Side-chain edits in a minibinder against a Shewanella DUF1289 domain-containing protein

Target sequence: MRSLLNEIRRCIPLNLPEASLCGGKCLGCSKKMLEMLDTEVCFWESRLDDEVPGLADLKSLQRLAERTHKILKRNQLV

Starting binder, 83 residues: SPAMQAVVDEVVEIARRAPREERKEFVRFVGEQGGVREVGDEIIAAVEATPDDDEKAQLPVNQAIAALFLYSVFTNLGVNPFN

The predicted pose of the binder on its target:
């Protein structure tokens, strides 16, 4: 899981400044998706010393990362 | 690459601990998300053919699960994990 989270951070810019998200239609969707993915990534980063994730957690993370990337790509942010 | 191998190793361990039915459901999902449903179906067949108490036989199956996951996720993130 920790290596997976590191690679997600390499592929998806979770720390985009709000100024980069200003203007244009659907940029609010990108902000929402980035916030949701950042929350999930931070949750696991804080708990991996104490908890072993399951396959359901990998599935959840994959759905969220792929949807976030799709929206960012659509908005030309990646 | 070392980073991608580390992801594989992490997923192998997670799959090893999971019940058979969860592994099958996971493979079906991952195969569909990666656009390679037929590969997912082959791995499901391998899961079904491998006894739950045979950890040596399960290892290559769980490695295939992890490789499919790596392909599915990173292809959809615009990265070719295998080149």
């Amino acid at each position: 899981m920790r290596s997976l989270l590191n690679e997600i951070r390499r592929c998806i810019p979770l720390n985009l400044p709000e100024a980069s998200l200003c203007g244009g239609k659907c940029l609010g969707c990108s902000k929402k998706m980035l916030e949701m993915l950042d929350t999930e990534v931070c949750f696991w980063e804080s708990r991996l010393d104490d908890e072993v994730p399951g396959l359901a957690d990998l599935k959840s993370l994959q759905r969220l990362a792929e949807r976030t990337h799709k929206i960012l790509k659509r908005n030309q942010l990646v | 690459s070392p980073a991608m191998q580390a992801v594989v190793d992490e997923v192998v361990e997670i799959a090893r601990r999971a019940p058979r039915e969860e592994r099958k459901e996971f493979v079906r999902f991952v195969g569909e998300q990666g656009g390679v449903r037929e590969v997912g179906d082959e791995i499901i067949a391998a899961v079904e053919a491998t006894p739950d108490d045979d950890e040596k036989a399960q290892l290559p199956v769980n490695q295939a699960i992890a490789a499919l996951f790596l392909y599915s996720v990173f292809t959809n993130l615009g990265v070719n994990p295998f080149n």

The site comprised two mainly helical stretches of the target, Met1 to Ile12 and Val52 to His69, faced chiefly by the binder's first, second and fourth helices. All structures and binding effects described here were computed, and none was measured. Each variant was built from, and compared with, the best design so far, called the incumbent. Edited residues always belong to the binder, and their contact partners to the target.

The first variant had proline in place of Val30, glutamate in place of Gln33 and leucine in place of Val73. Predicted affinity was higher, and it became the incumbent. In the fourth helix, Leu73 kept valine's contact with Gln62 and also reached Glu66. In the second, positions 30 and 33 lost their faint contacts, and binder Phe26 gained a backbone hydrogen bond with Lys59 as binder Phe29 withdrew. Leucine's reach may have helped, but no edit was isolated.

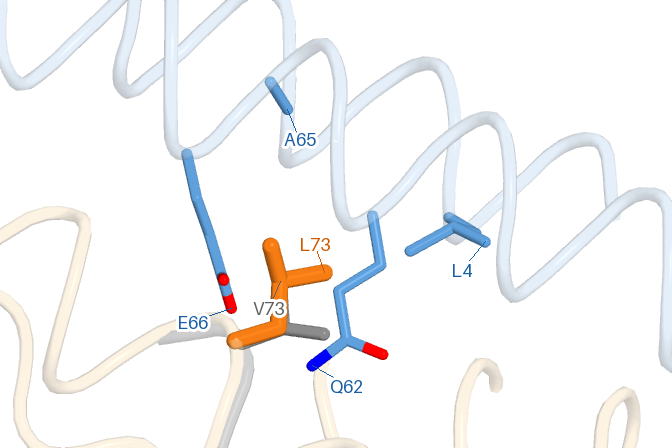
Leucine in place of Val73 near target Gln62 and Glu66, with the old side chain gray, the new one orange and target residues blue. Dashes in these pictures mark polar contacts in a single prediction; the discussion ignores those that don't recur across predictions.

Leucine in place of Phe29, with tyrosine in place of Phe74, lowered predicted affinity. Position 29 was marginal before and after. Phe74 had rested against Leu4, Glu7 and Cys11, whereas tyrosine hydrogen-bonded to Glu7 and left the other two, perhaps a poor exchange for nonpolar packing.

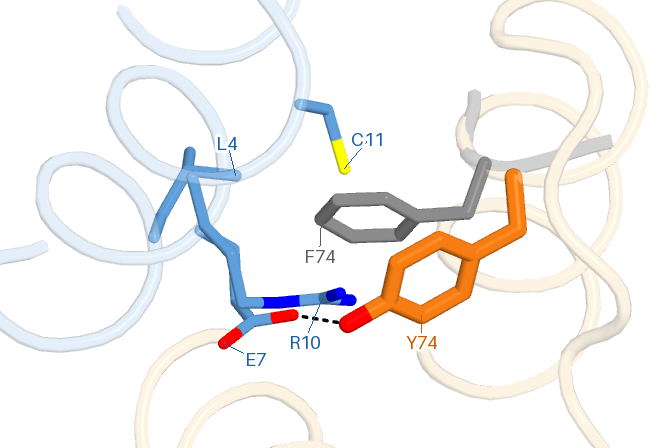
Tyrosine in place of Phe74, with target Leu4, Glu7 and Cys11.

With serine in place of both Ala15 and Arg23, predicted affinity was far lower. Ala15 had grazed Leu55 and Arg23 had lain against it; neither serine held a steady contact, and the binder shifted position. Small polar side chains probably left this leucine poorly covered.

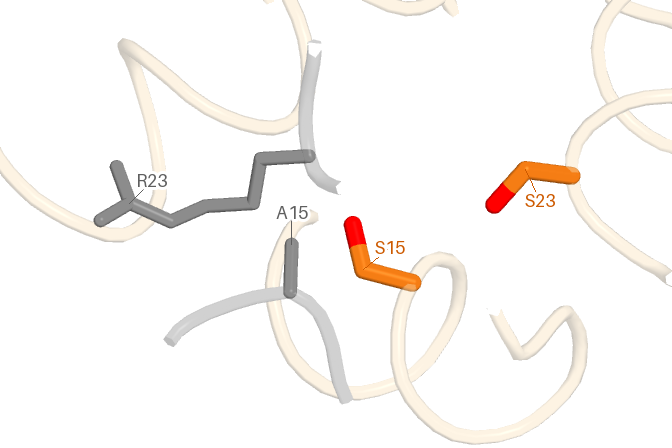
Serine in place of Arg23 and Ala15, with the old binder laid onto the new pose.

Next came lysine in place of Arg23, phenylalanine in place of Leu73 and methionine in place of Asn76. Predicted affinity was lower. Lysine only brushed Leu55, while Phe73 kept Gln62 and exchanged Glu66 for Leu4, Ile8 and Ala65. Methionine could not reproduce asparagine's side-chain hydrogen bond to Glu66, and the backbone bonds from binder positions 76 and 77 to His69 also disappeared. These polar losses may have outweighed the added packing.

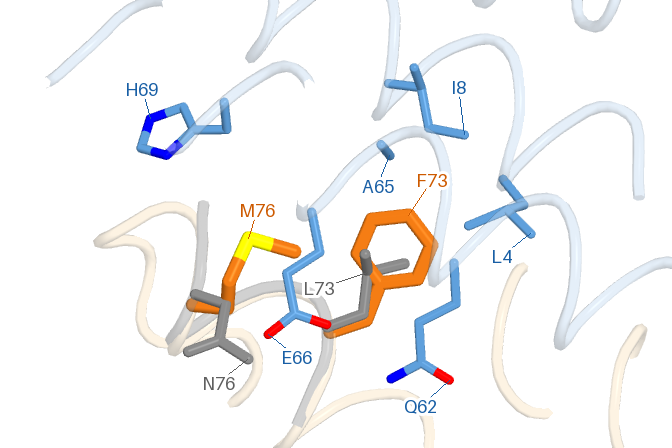
Phenylalanine in place of Leu73 and methionine in place of Asn76, with target Leu4, Gln62, Glu66 and His69.

Alanine in place of Val8 and lysine in place of Glu21 raised predicted affinity, and both were carried forward. Neither position, in the first and second helices respectively, touched the target steadily before or after, so the contacts did not explain the gain.

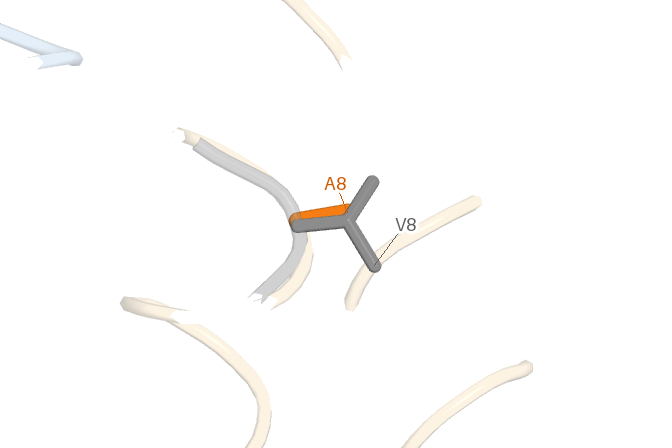
Alanine in place of Val8, with no target residue close enough to draw.

For lysine in place of Glu22 and isoleucine in place of Leu77, predicted affinity was lower. Position 22 remained at the fringe of Leu55. Isoleucine kept leucine's contacts with Cys11, Ile12 and His69 and added Glu66, which binder Leu73 lost, but the backbone hydrogen bond to His69 was gone. Branching next to the backbone may have suited this helix end less well.

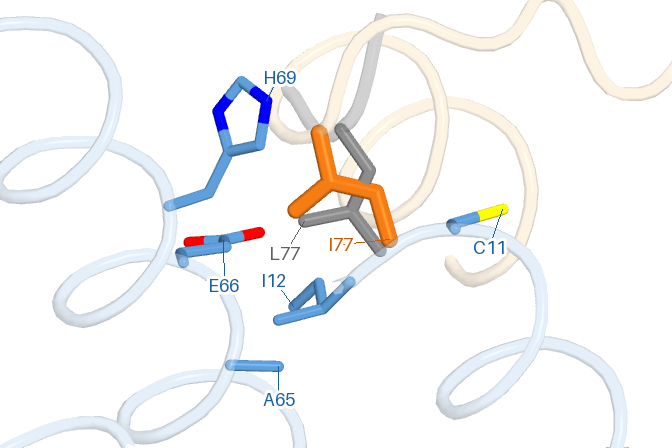
Isoleucine in place of Leu77, with target Cys11, Ile12, Glu66 and His69.

Tyrosine in place of Phe26, together with histidine in place of Val79, gave much lower predicted affinity. Tyrosine gained a hydrogen bond to Gln62 but lost Leu55, Leu58 and the backbone bond with Lys59. Closer contact of loop residue His79 with Cys11, and of binder Met4 with Glu7, did not compensate. As at position 74, a hydroxyl seemed to draw the ring away from nonpolar partners.

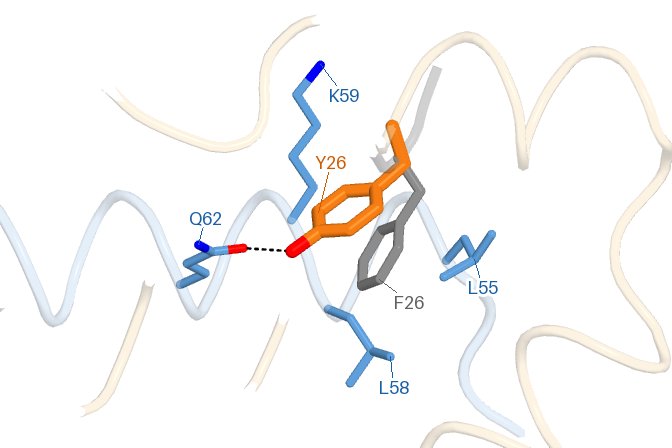
Tyrosine in place of Phe26, with target Leu55, Leu58, Lys59 and Gln62.

Another variant had serine in place of Ala8 and alanine in place of Gly31. Its predicted affinity was higher, making it the incumbent. Neither position held a steady target contact, but binder Phe29 returned to Lys59, Gln62 and Arg63, while binder Phe26 lost its backbone bond and binder Leu73 left Glu66. Alanine favors helices more than glycine does and might have steadied the second helix.

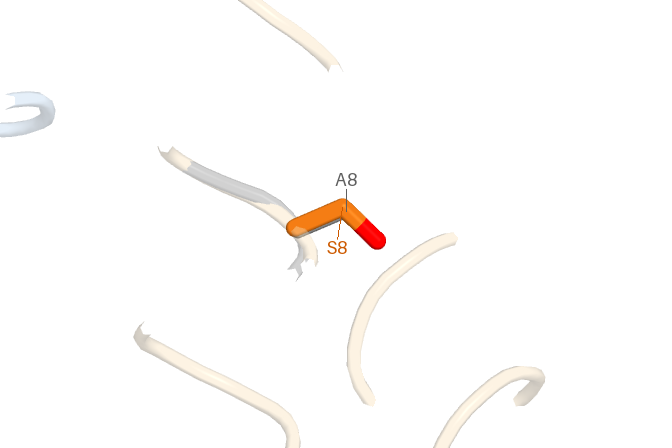
Serine in place of Ala8, with no target residue close enough to draw.

Combining glutamate in place of Pro30, leucine in place of Glu33 and glutamate in place of Phe69 left predicted affinity far lower. No reliable binding arrangement emerged. Pro30 had been peripheral, and Glu33 had sat near the like-charged Glu66. Phe69 had bridged Leu4, Leu58 and Gln62, so a charge in that largely nonpolar spot was the likeliest cause.

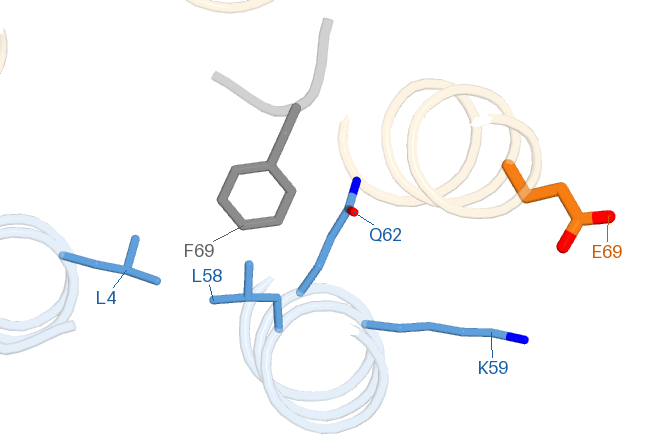
Glutamate in place of Phe69, laid onto the earlier pose, with target Leu4, Leu58 and Gln62.

Isoleucine in place of Leu73 and phenylalanine in place of Leu77 reduced predicted affinity. Position 73 still met Gln62. Phe77 added Ala65 to leucine's partners but lacked the backbone bond to His69, and binder Val79 slipped off Cys11, suggesting that the ring fitted awkwardly.

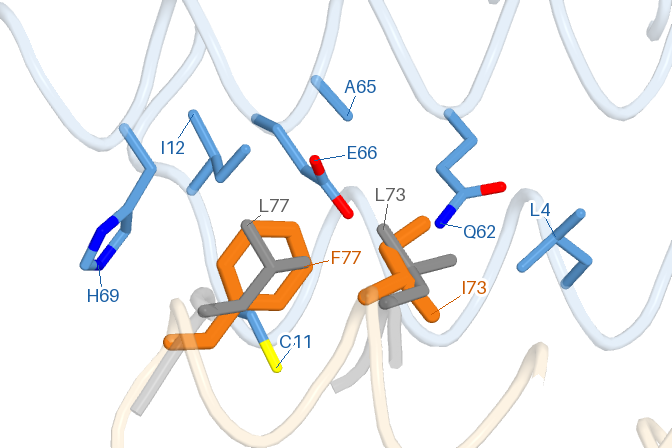
Phenylalanine in place of Leu77 and isoleucine in place of Leu73, with target Cys11, Gln62, Ala65 and His69.

With tyrosine in place of Glu10, Ala15 and Arg23, predicted affinity fell sharply. The complex could not be placed with confidence. Glu10, in the first helix, had hydrogen-bonded to the target backbone from Met1 to Leu4 and to the Ser3 side chain. A carboxylate suits the exposed amides at the start of a helix, and tyrosine presumably could not substitute, though added bulk near Leu55 may also have hurt.

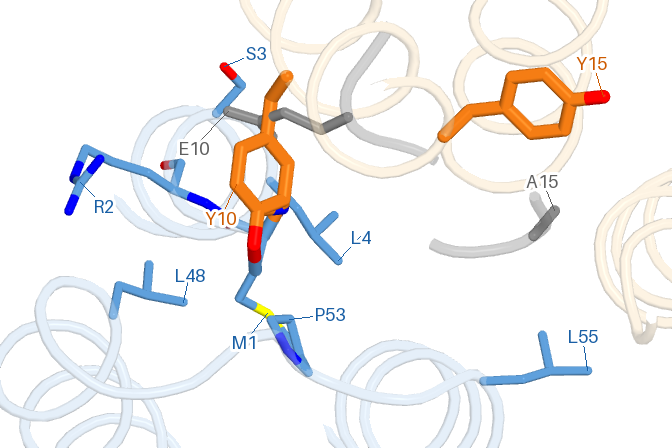
Tyrosine in place of Glu10 and Ala15, with target Met1 to Leu4 and Leu55.

Histidine in place of Val7, serine in place of Glu10 and methionine in place of Ala18 gave far lower predicted affinity. The binder's placement was uncertain. Serine was probably too short for glutamate's bonds, and the larger residues may have crowded Ser3 and Leu4, which Val7 had touched, or Leu55, beside Ala18.

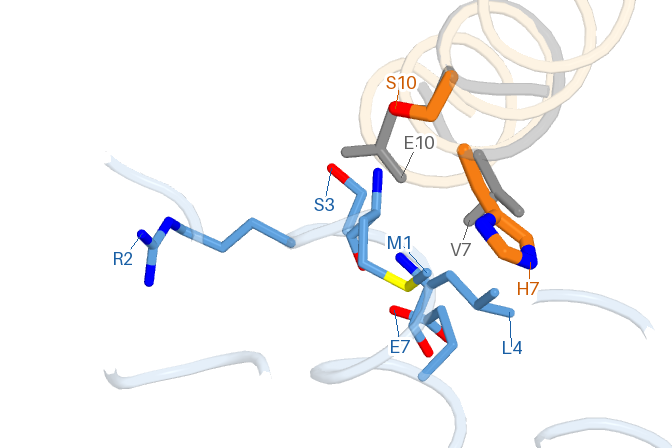
Serine in place of Glu10 and histidine in place of Val7, laid onto the earlier pose, with target Met1 to Leu4.

Predicted affinity for aspartate in place of Ala3 and tyrosine in place of Leu77 was much lower. Ala3 had rested against Glu7, where aspartate introduced a likely repulsion. Tyr77 kept leucine's packing partners without the backbone bond to His69, and binder Arg17 lost Val52.

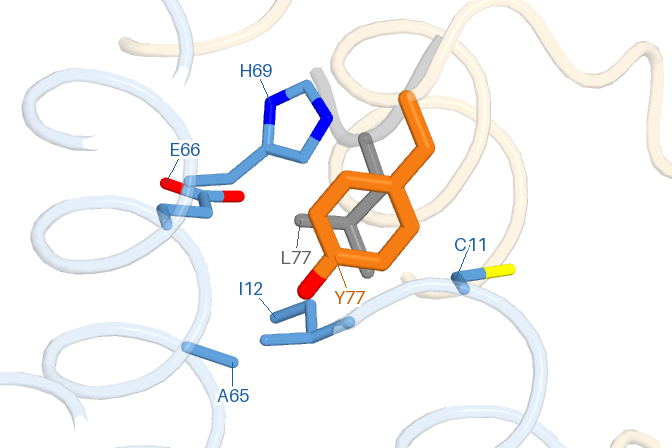
Tyrosine in place of Leu77, with target Cys11, Ile12 and His69.

A further variant carried valine in place of Ile14, alanine in place of Arg17 and methionine in place of Gly78. Predicted affinity dropped steeply. Valine retained Gly54, Leu55 and Leu58 but lost Pro53, alanine lost Val52, and binder Val11 and Phe69 both left Leu58. Loop residue Met78 reached Glu7 and Cys11, apparently too little to offset the thinner packing elsewhere.

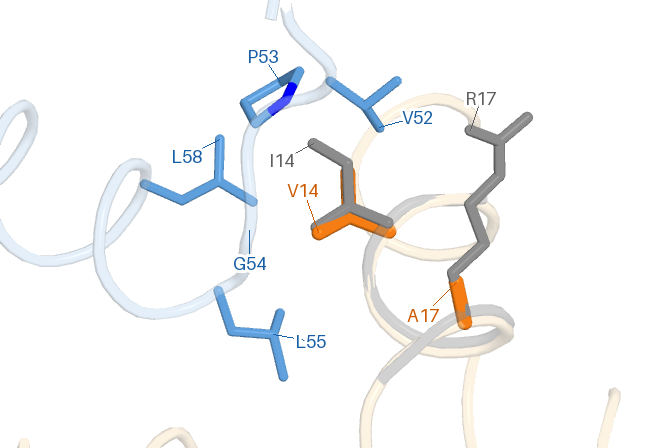
Valine in place of Ile14 and alanine in place of Arg17, with target Val52 to Leu55 and Leu58.

Arginine in place of Glu10, paired with methionine in place of Leu77, lowered predicted affinity greatly. Arginine made none of glutamate's hydrogen bonds, merely skimming Met1, Val52 and Pro53; a positive charge is poorly matched to the start of a helix. Met77 kept leucine's packing partners, but binder positions 76 and 77 both lost their backbone bonds to His69.

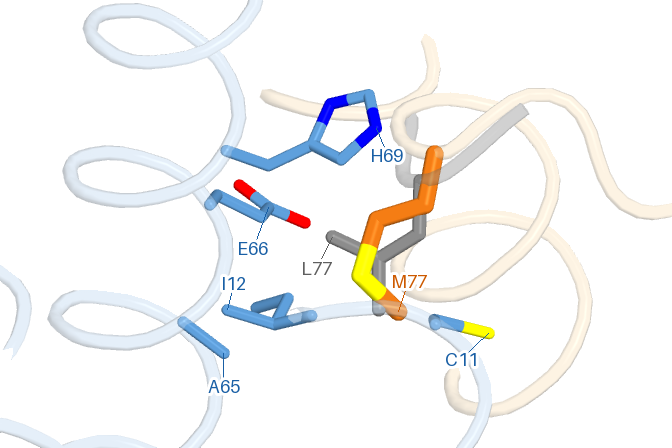
Methionine in place of Leu77, with target Cys11, Ile12 and His69.

With glutamine in place of Glu10 and proline in place of Ala18, predicted affinity was far lower. No dependable complex was obtained. Glutamine has glutamate's length without its charge, suggesting that the charge mattered, although proline could equally have distorted the binder loop beside Leu55.

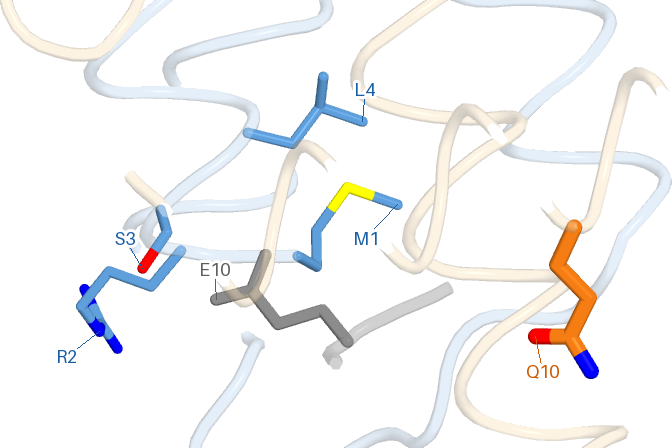
Glutamine in place of Glu10, laid onto the earlier pose, with target Met1 to Leu4.

Threonine in place of Val7 and tryptophan in place of Ile14 brought a large fall in predicted affinity. The binding geometry was unresolved. Ile14 had nestled against Pro53, Gly54, Leu55 and Leu58, where tryptophan was plausibly too large, and threonine added polarity beside Leu4.

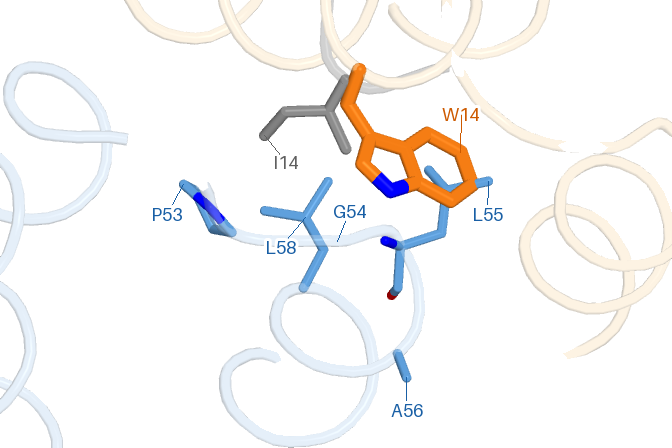
Tryptophan in place of Ile14, laid onto the earlier pose, with target Pro53 to Leu55 and Leu58.

For valine in place of Leu73 and arginine in place of Gly78, predicted affinity was much lower. Valine only grazed Leu4 and Gln62, and arginine lay near target Lys73, probably repelling it. Binder Val7 lost Leu4, binder Glu10 lost its bond to that residue's backbone, and binder Val11 lost Leu58.

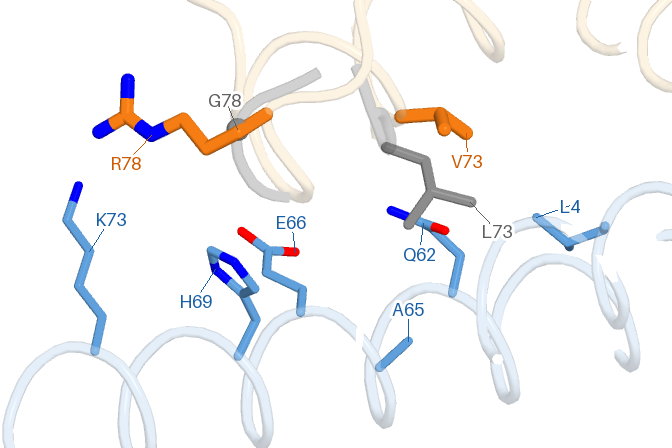
Valine in place of Leu73 and arginine in place of Gly78, with target Leu4, Gln62 and Lys73.

The best design overall was the eighth variant, carrying Ser8, Lys21, Pro30, Ala31, Glu33 and Leu73. Its interface was confidently modelled, and its predicted affinity was far higher than that of the starting binder.

Final sequence: SPAMQAVSDEVVEIARRAPRKERKEFVRFPAEEGGVREVGDEIIAAVEATPDDDEKAQLPVNQAIAALFLYSLFTNLGVNPFN

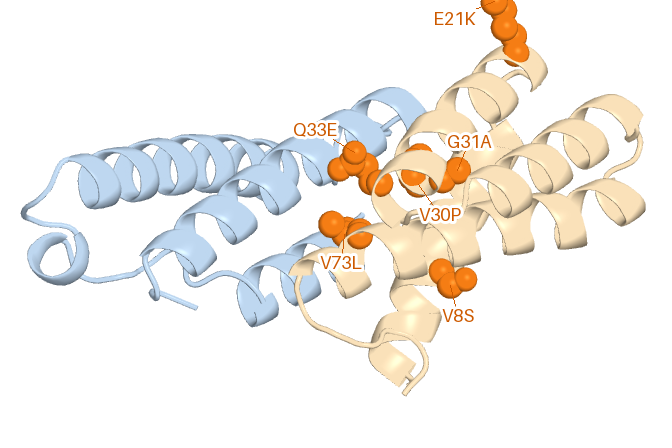
The final complex, with the target pale blue, the binder pale orange and side chains differing from the start as orange spheres.

Because edits came in groups, preferences at single positions remained inferences. The predictions favored glutamate at binder position 10, capping the start of the target's first helix, and asparagine at 76 with leucine at 77, preserving hydrogen bonds to target Glu66 and His69. They favored nonpolar cover for target Leu4, Cys11, Leu55 and Leu58 from binder Val7, Val11, Ile14, Phe26, Phe69 and Phe74, flanked by Arg17, Arg23 and Leu73. They disfavored variants with tyrosine at 26 or 74, a smaller or much larger residue at 14, charge at 69, an acid facing target Glu7 or a base facing target Lys73. The predicted gains came with those anchors intact and mostly from edits at the margin of the interface or away from it.